# Changing an antibody Fv against a DUF721 domain-containing protein

The target, a DUF721 domain-containing protein from a Saprospiraceae bacterium: MIRKHNDQPLKEILQEWIKSRKMENRLNLSRIREVWSEEMGTSINQYTREMKIIRRKLFIAIDSAPLREELHLNRDKIRVRMNAALGEEYLEEVVVRG

The starting Fv, numbered sequentially along each chain: VH: QVQLVQSGAEVKKPGASVKVSCKASGYTFTDYPISWVRQAPGQGLEWMGVIFPGGSTTYAQKLQGRVTMTTDTSTSTAYMELRSLRSDDTAVYYCARTLLLAIRVWGQGTTVTVSS VL: DIQMTQSPSSLSASVGDRVTITCRASEDIGFWLSWYQQKPGKAPKLLIYAADNLETGVPSRFSGSGSGTDFTLTISSLQPEDFATYYCQQQYKGATFGQGTKLEIK

Predicted complex (target, then binder):
Amino acid sequence: MIRKHNDQPLKEILQEWIKSRKMENRLNLSRIREVWSEEMGTSINQYTREMKIIRRKLFIAIDSAPLREELHLNRDKIRVRMNAALGEEYLEEVVVRG
Amino acid sequence: QVQLVQSGAEVKKPGASVKVSCKASGYTFTDYPISWVRQAPGQGLEWMGVIFPGGSTTYAQKLQGRVTMTTDTSTSTAYMELRSLRSDDTAVYYCARTLLLAIRVWGQGTTVTVSS
Amino acid sequence: DIQMTQSPSSLSASVGDRVTITCRASEDIGFWLSWYQQKPGKAPKLLIYAADNLETGVPSRFSGSGSGTDFTLTISSLQPEDFATYYCQQQYKGATFGQGTKLEIK
């Protein structure tokens, strides 16, 4: 089969890259939840229902309309503080949703 | 119009308790925590504690054990009870609608005087 | 509890002066800091929130700066109505206030 040598190393490299990306997303989400809890304090954590990371965007479900508006207005400050606490410029955007 | 309207002035003796009410209107009561802040005559603002819509509370360390904060969501009213009153509890007591970002809405204040 | 220390405790200044008031937190509070103005017999009024956001209706001569543990309120050109007591407040854990800075007319 003409693909045997080239296909095996490439498939293994791609599979390890995919695994690394999934592991990185899981590890970063766990770390991001911890950082969110520490940076936002008690009040905001009581209104935070869930978090998701999609393509380096952090989506936060907030169970308070006025808090969503205030966090949205400050989303860039939140992103900068979160990235500083993570130790890298990982998050590209913070999106606050209901 | 968003408002916090507090109960009237109180005069108490040392050792008594006081319960101040704070009725909210013009907004969804359960969207915001309520903080209580006091100010003794000629003194600065002293944060007393906060109550969250689910009933969770955090009290200032100095007041732990003497203060209880509650809410009644059916009447959109917050309450602060301070027990074992001392003369240095004489102050104006404010309720305030608060989030981590700001306190924009304050009650008018309730004067509590503790004297023998 | 997080301690908030303001400096100075009191200040005399003239109309037109630039005034700076500082606030230090006992631990890193990020940008979760607000500034209030209080005149005698009145409830406090919000000036600045999230360290540097000017509240709607507050004159642009007021500004805030800082993050972490060190914060500053600046009044660029003092007006007669600015003579009051100023408080910082953290809302990161609880909502503790600084001891206040009384600004008096010279």

All structures and outcomes here come from computational prediction, not from an assay.

## Step 1: light-chain Y49R

Light-chain Y49, a framework residue, only grazes target L73 and N74. If Y49R is introduced, binding is predicted to improve greatly, and the variant becomes the best design so far.

R49 forms a salt bridge with target E70, which loses its bridge to heavy-chain R104. Light-chain F31 and W32 gain packing against target N74 and L71, respectively, while heavy-chain D31 loses its packing on target P66. Since E70 only trades partners, the gain may owe as much to replacing an ill-suited ring as to adding a charge.

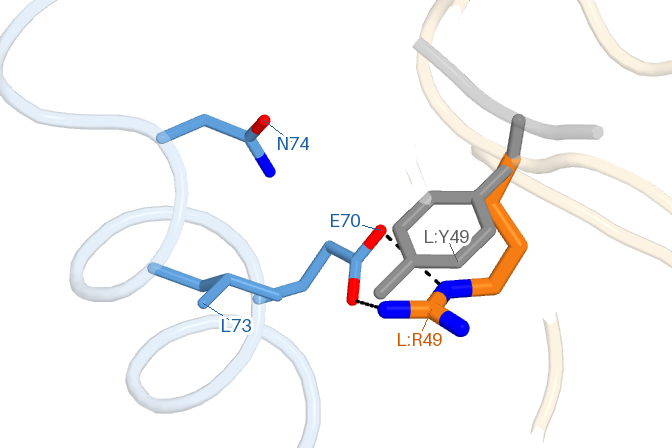
Light-chain Y49R near target E70, L73 and N74, with the old side chain gray, the new one orange and target residues blue. Only one of the repeated predictions is pictured each time, with dashes for its possible hydrogen bonds; a bond that most other predictions lack is treated as absent in the text.

## Step 2: light-chain R49S

This change replaces the arginine paired with target E70 by a small, neutral serine. The prediction places R49S below the best design so far, and R49 stays.

S49 makes no lasting contact, and heavy-chain R104 resumes its bridge to E70. Packing against target S43, I44 and N74 also disappears, so the cost may lie in a looser fit around the site.

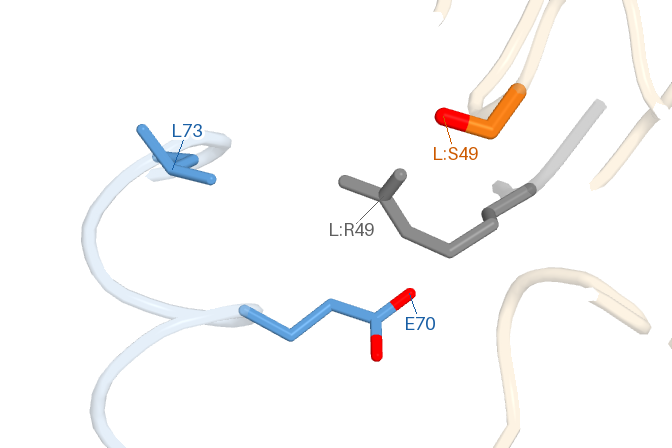
Light-chain R49S with target E70 and L73.

## Step 3: heavy-chain L100H and light-chain F31Y

Heavy-chain L100, in CDR-H3, rests against target S43, I44, Y47 and L67. Light-chain F31, in CDR-L1, lies against target N74, K77, I78 and R81. The variant with both L100H and F31Y is predicted to bind worse and is set aside.

H100 keeps I44 and L67 and reaches E70, but loses S43 and Y47. Y31 keeps only K77 and R81. Both changes add polarity where nonpolar side chains fitted, and either could be responsible.

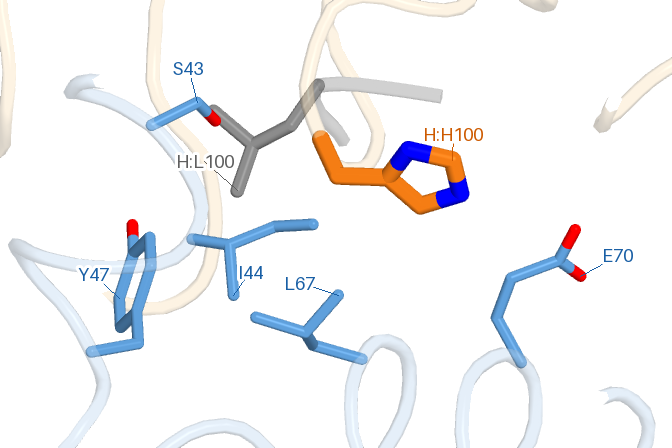
Heavy-chain L100H with target S43, I44, Y47, L67 and E70.

## Step 4: light-chain W32F

Light-chain W32, in CDR-L1, hydrogen-bonds to the backbone of target E39 and packs against M40, I44 and L71. The predicted interaction benefits from W32F, which is carried forward.

F32 keeps M40 and I44 but gives up the hydrogen bond and L71, and light-chain F31 loses touch with target R81. These losses do not explain a gain; perhaps the smaller ring sits more easily on this hydrophobic patch.

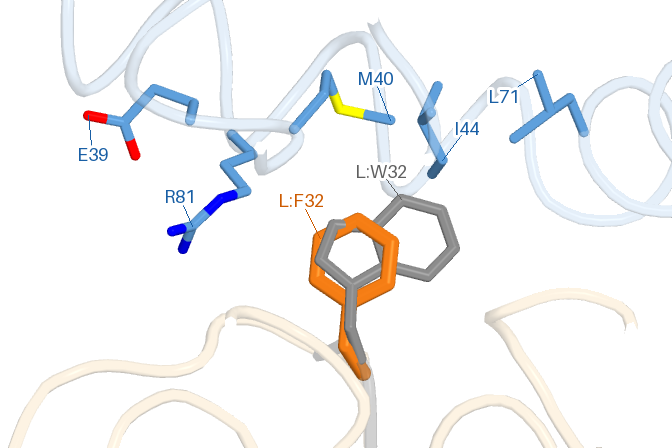
Light-chain W32F with target E39, M40, I44, L71 and R81.

## Step 5: light-chain D28S

Light-chain D28, also in CDR-L1, forms a salt bridge with target R81. One would expect the D28S variant to bind far more weakly than the best design so far, and D28 is retained.

The variant yields no reliable bound structure. Serine cannot balance an arginine's charge, which suggests that this salt bridge helps anchor the light chain.

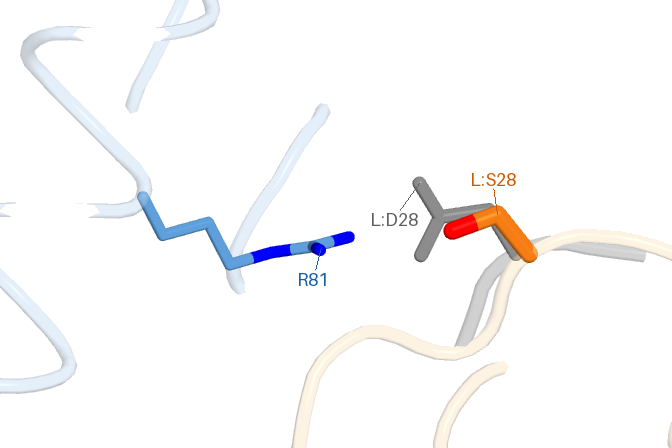
Light-chain D28S, laid onto the earlier design's pose, with target R81.

## Step 6: light-chain F31L and D52E

Light-chain F31 covers target N74, K77 and I78, while light-chain D52, in CDR-L2, pairs with the charge of K77. In terms of predicted binding, F31L with D52E is a large setback, and neither is kept.

The variant cannot be placed on the target with confidence. Leucine lacks the ring's flat face, and glutamate holds its charge on a longer arm. Either might upset the fit around K77.

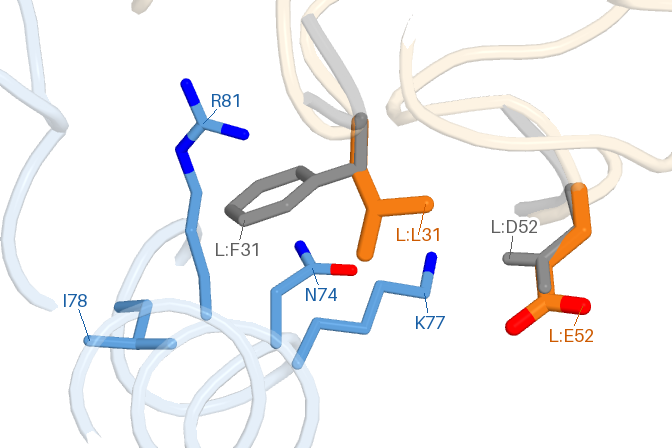
Light-chain F31L and D52E, laid onto the earlier design's pose, with target N74, K77, I78 and R81.

## Step 7: light-chain R49S alongside F32

Light-chain R49 both packs against target E70 and forms a salt bridge with it. If R49S is introduced now that light-chain position 32 is phenylalanine, predicted binding stays about the same. R49 remains.

S49 again has no stable contact, but heavy-chain L100 and L101 gain backbone hydrogen bonds to E70. Light-chain F31 regains target R81, while F32 loses target I44. The new bonds may compensate for the bridge, and the contrast with step 2 shows that a change's effect can depend on its background.

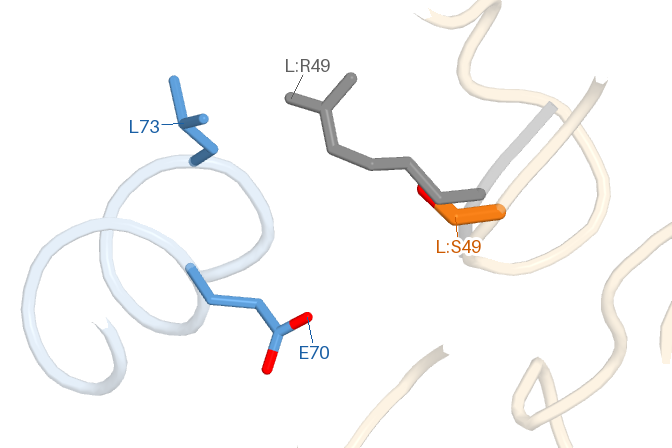
Light-chain R49S with target E70 and L73.

## Step 8: heavy-chain D31I

Heavy-chain D31, in CDR-H1, only brushes target Y47, S64 and P66. The computed ranking puts D31I far below the best design so far, and the change is dropped.

I31 packs against P66 and makes a backbone hydrogen bond to Y47. The added contacts leave the decline unexplained.

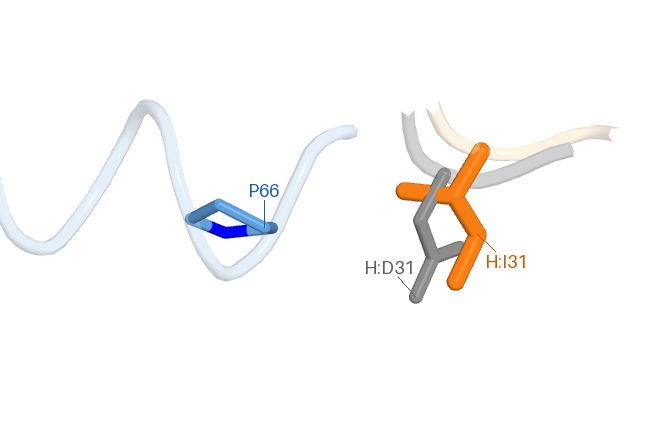
Heavy-chain D31I with target P66.

## Step 9: heavy-chain Y32M and light-chain F31L

Heavy-chain Y32, in CDR-H1, leans on target P66, and light-chain F31 on target N74, K77 and I78. With Y32M and F31L together, the Fv is predicted to bind much worse, so both rings stay.

No dependable binding arrangement emerges. F31L is shared with step 6, which makes it a suspect, but it has not been tested alone.

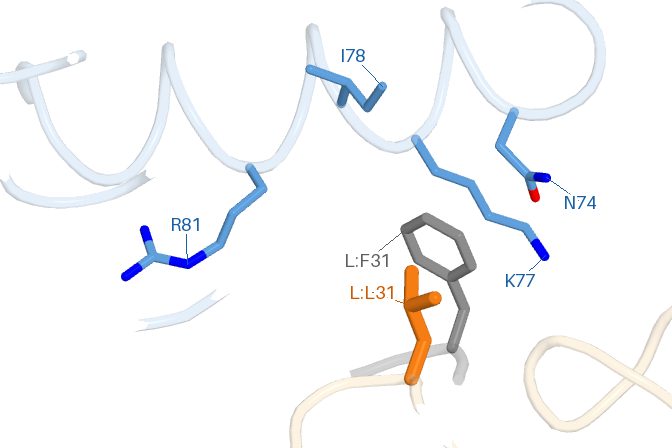
Light-chain F31L with target N74, K77, I78 and R81.

## Step 10: heavy-chain D31N

Heavy-chain D31, lightly touching target Y47, S64 and P66, here becomes a neutral residue of nearly the same shape. The predicted interaction suffers greatly with D31N, and D31 is kept.

N31 packs against P66, so again the contacts offer no explanation. Both isoleucine and asparagine remove the negative charge, which may matter to the loop or to longer-range attraction.

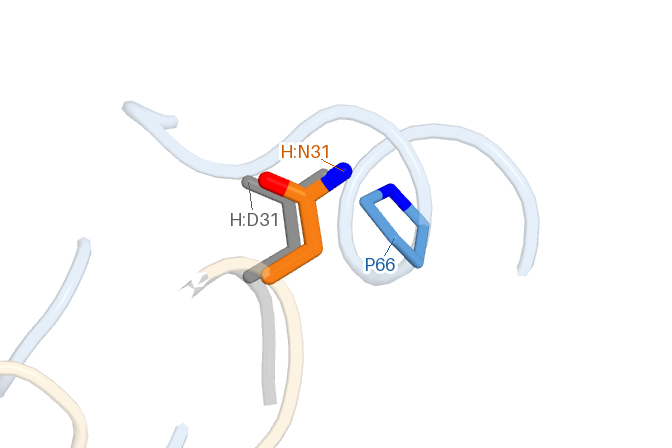
Heavy-chain D31N with target P66.

## Step 11: heavy-chain F52D

Heavy-chain F52, in CDR-H2, lies along a target helix at S43, Q46 and Y47. One would expect the F52D variant to bind far more weakly than the best design so far, which stands.

D52 reaches only Q46, and light-chain Y92 loses its packing on target G41. A short, charged side chain probably cannot replace the ring's broad cover on this uncharged surface.

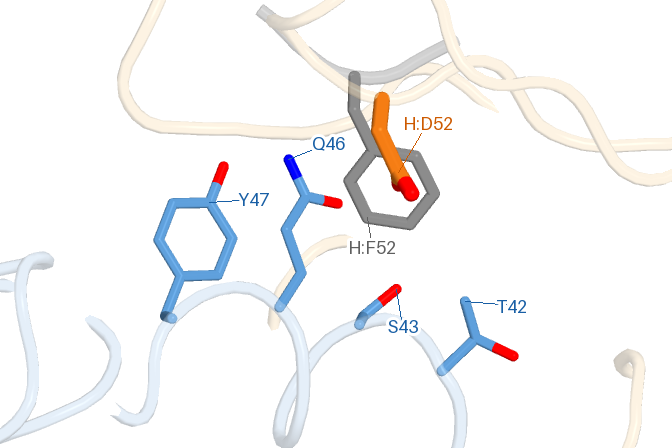
Heavy-chain F52D with target T42, S43, Q46 and Y47.

## Step 12: heavy-chain P33Y and F52D

Heavy-chain P33, in CDR-H1, packs against target Y47, and heavy-chain F52 against S43, Q46 and Y47. For predicted binding, P33Y with F52D falls far short of the best design so far and is discarded.

Y33 packs against S43 and Q46 and hydrogen-bonds to Q46, which D52 now hardly reaches. Neither holds Y47, and light-chain Y92 again loses target G41. A nearby ring apparently does not make up for F52D, though P33Y's own effect is unknown.

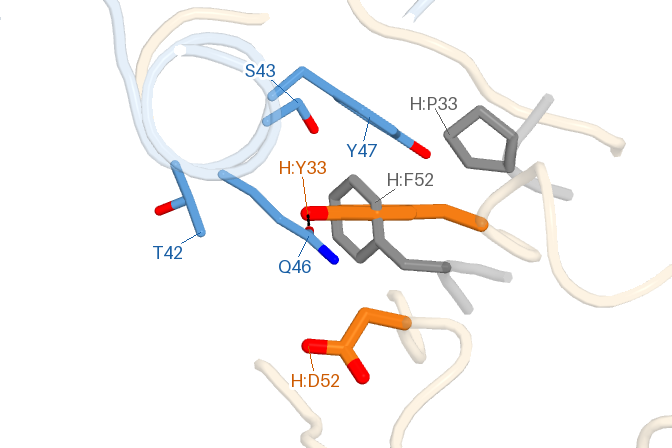
Heavy-chain P33Y and F52D with target T42, S43, Q46 and Y47.

## Step 13: light-chain R49L

Light-chain R49 meets target E70 through both packing and charge. If R49L is introduced, binding is predicted to stay about the same, and R49 is left in place.

L49 keeps the packing without the salt bridge. Heavy-chain L100 gains a backbone hydrogen bond to target Y47. Light-chain F31 and K93 reach target M40 and T42, respectively, while F32 loses target I44. As in step 7, the charge seems dispensable when other contacts adjust.

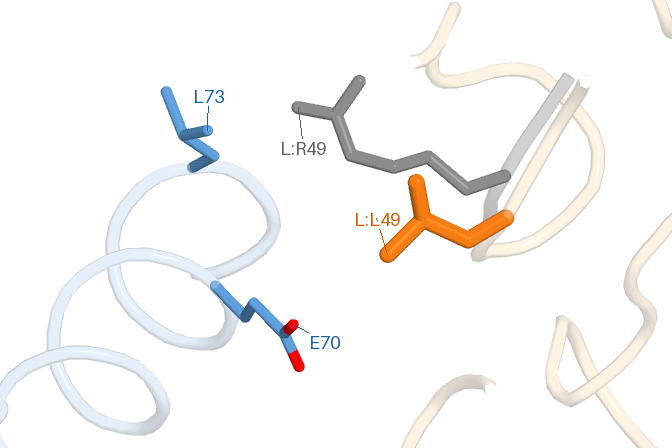
Light-chain R49L with target E70 and L73.

## Step 14: heavy-chain P53I and L101N

Heavy-chain P53, in CDR-H2, scarcely meets target Y47, and heavy-chain L101, in CDR-H3, packs against target E70. The prediction ranks P53I with L101N far below the best design so far, and neither is adopted.

I53 packs against Y47, but N101 holds no persistent contact. The cost could come from losing the leucine's packing, the proline's restraint on its loop, or both.

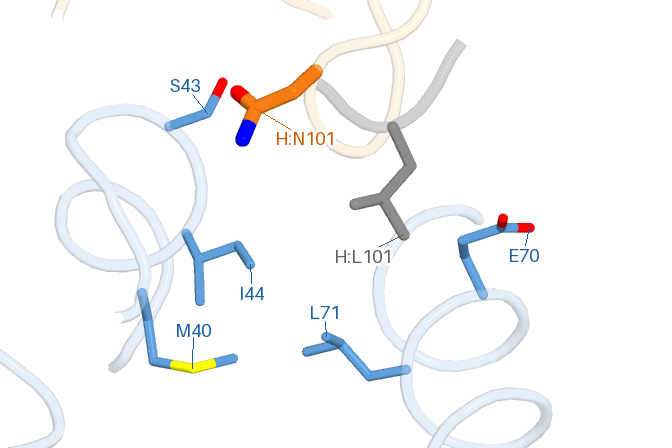
Heavy-chain L101N with target M40, S43, I44, E70 and L71.

## Step 15: heavy-chain Y32L

Heavy-chain Y32 rests against target P66. The Y32L variant is predicted to bind about as well as the best design so far, and Y32 stays.

L32 preserves that packing, suggesting that P66 needs a nonpolar neighbor but not necessarily an aromatic one.

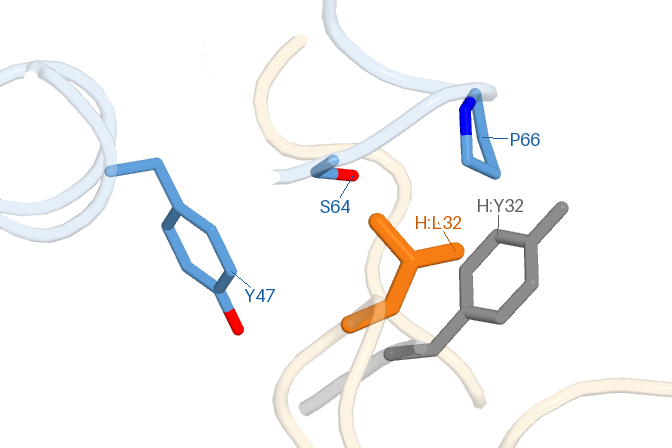
Heavy-chain Y32L with target Y47, S64 and P66.

## Step 16: heavy-chain F52Y and light-chain Y92K

Heavy-chain F52 covers target S43, Q46 and Y47. Light-chain Y92, in CDR-L3, hydrogen-bonds to the backbone of target E38 and packs against E39, M40 and G41. The predicted interaction benefits from F52Y and Y92K together, and both enter the best design so far.

Y52 now covers T42, S43 and Q46. K92 keeps the E38 bond and E39 packing, loses M40 and G41, and adds a backbone-to-backbone hydrogen bond with T42. Light-chain F31 regains target R81. Tyrosine's hydroxyl may suit its polar neighbors, and lysine may suit the acidic E38 and E39, despite lying near the like charge of R81. Neither change can be credited alone.

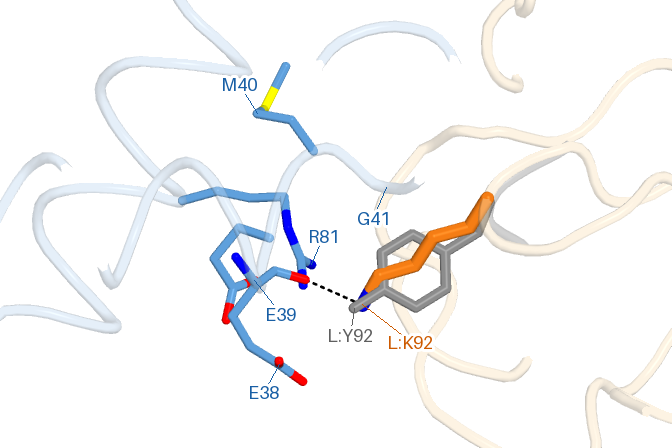
Light-chain Y92K with target E38, E39, M40, G41 and R81.

## Step 17: light-chain F32G

Light-chain F32 packs against target M40 and I44. One would expect the F32G variant to bind more weakly than the best design so far, so F32 is retained.

G32 makes no consistent contact, although light-chain F31 picks up M40. Light-chain K92 loses its backbone bond with target T42, and light-chain D28 comes near the like charge of target E39. Glycine probably leaves the patch underfilled and loosens the loop.

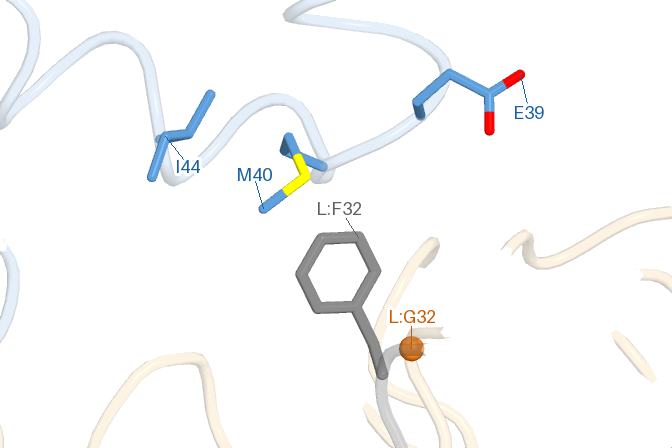
Light-chain F32G with target E39, M40 and I44.

## Step 18: heavy-chain L99A and light-chain K92I

Heavy-chain L99, in CDR-H3, packs against target P66 and L67. Light-chain K92 touches target E39, hydrogen-bonds to the backbones of E38 and T42, and sits near R81. In terms of predicted binding, L99A with K92I is a large loss, and neither is carried forward.

A99 no longer holds the target. I92 loses the E38 bond but packs against E39, M40 and G41, with backbone bonds to G41 and T42. Heavy-chain L100 trades target I44 for Y47, and heavy-chain R104 bridges to target E70. Uncovering P66 and L67 is a plausible cause, but K92I may contribute.

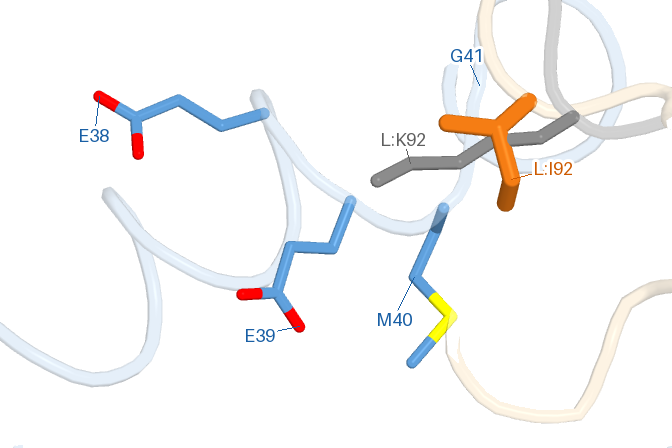
Light-chain K92I with target E38, E39, M40 and G41.

## The final design

The overall best design comes from step 16 and carries light-chain Y49R, W32F and Y92K with heavy-chain F52Y. Its interface is modelled with confidence, and it is predicted to bind far better than the starting Fv.

Final sequence: VH: QVQLVQSGAEVKKPGASVKVSCKASGYTFTDYPISWVRQAPGQGLEWMGVIYPGGSTTYAQKLQGRVTMTTDTSTSTAYMELRSLRSDDTAVYYCARTLLLAIRVWGQGTTVTVSS VL: DIQMTQSPSSLSASVGDRVTITCRASEDIGFFLSWYQQKPGKAPKLLIRAADNLETGVPSRFSGSGSGTDFTLTISSLQPEDFATYYCQQQKKGATFGQGTKLEIK

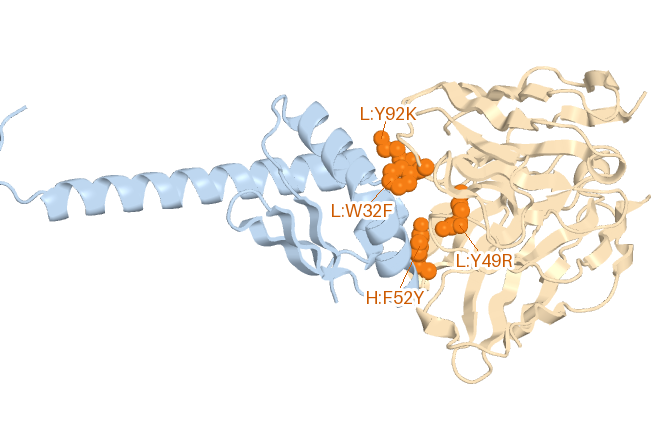
The whole final complex, with the target pale blue, the binder pale orange and side chains that differ from the start as orange spheres.

## What this target wants from a binder

The predictions favor nonpolar cover on the target's helices. Target M40 and I44 prefer phenylalanine at light-chain 32 to either tryptophan or glycine, with heavy-chain L100 also covering I44. Target S43 and Q46 suit an aromatic ring at heavy-chain 52, and Y47 rests against heavy-chain P33. Target P66 and L67 are met by heavy-chain L99, with tyrosine or leucine at heavy-chain 32 beside P66. Light-chain F31 spans target N74, K77, I78 and R81, and every variant replacing it fares worse, though always with a second change.

They also favor acidic partners for the target's basic residues: light-chain D28 for R81 and, on less direct evidence, light-chain D52 for K77. Near target E70, light-chain 49 does better with arginine than tyrosine, while serine or leucine serves about as well once light-chain F32 is present. Beside target E38 and E39, lysine at light-chain 92 is favored in combination with heavy-chain Y52.

The changes to avoid, by these predictions, are removing the charge of light-chain D28, putting aspartate at heavy-chain 52 and stripping the side chain from light-chain 32. Paired changes also counsel caution in making heavy-chain L99, L100 or L101 smaller or more polar. Heavy-chain D31 is best left as aspartate, even though it makes so little contact.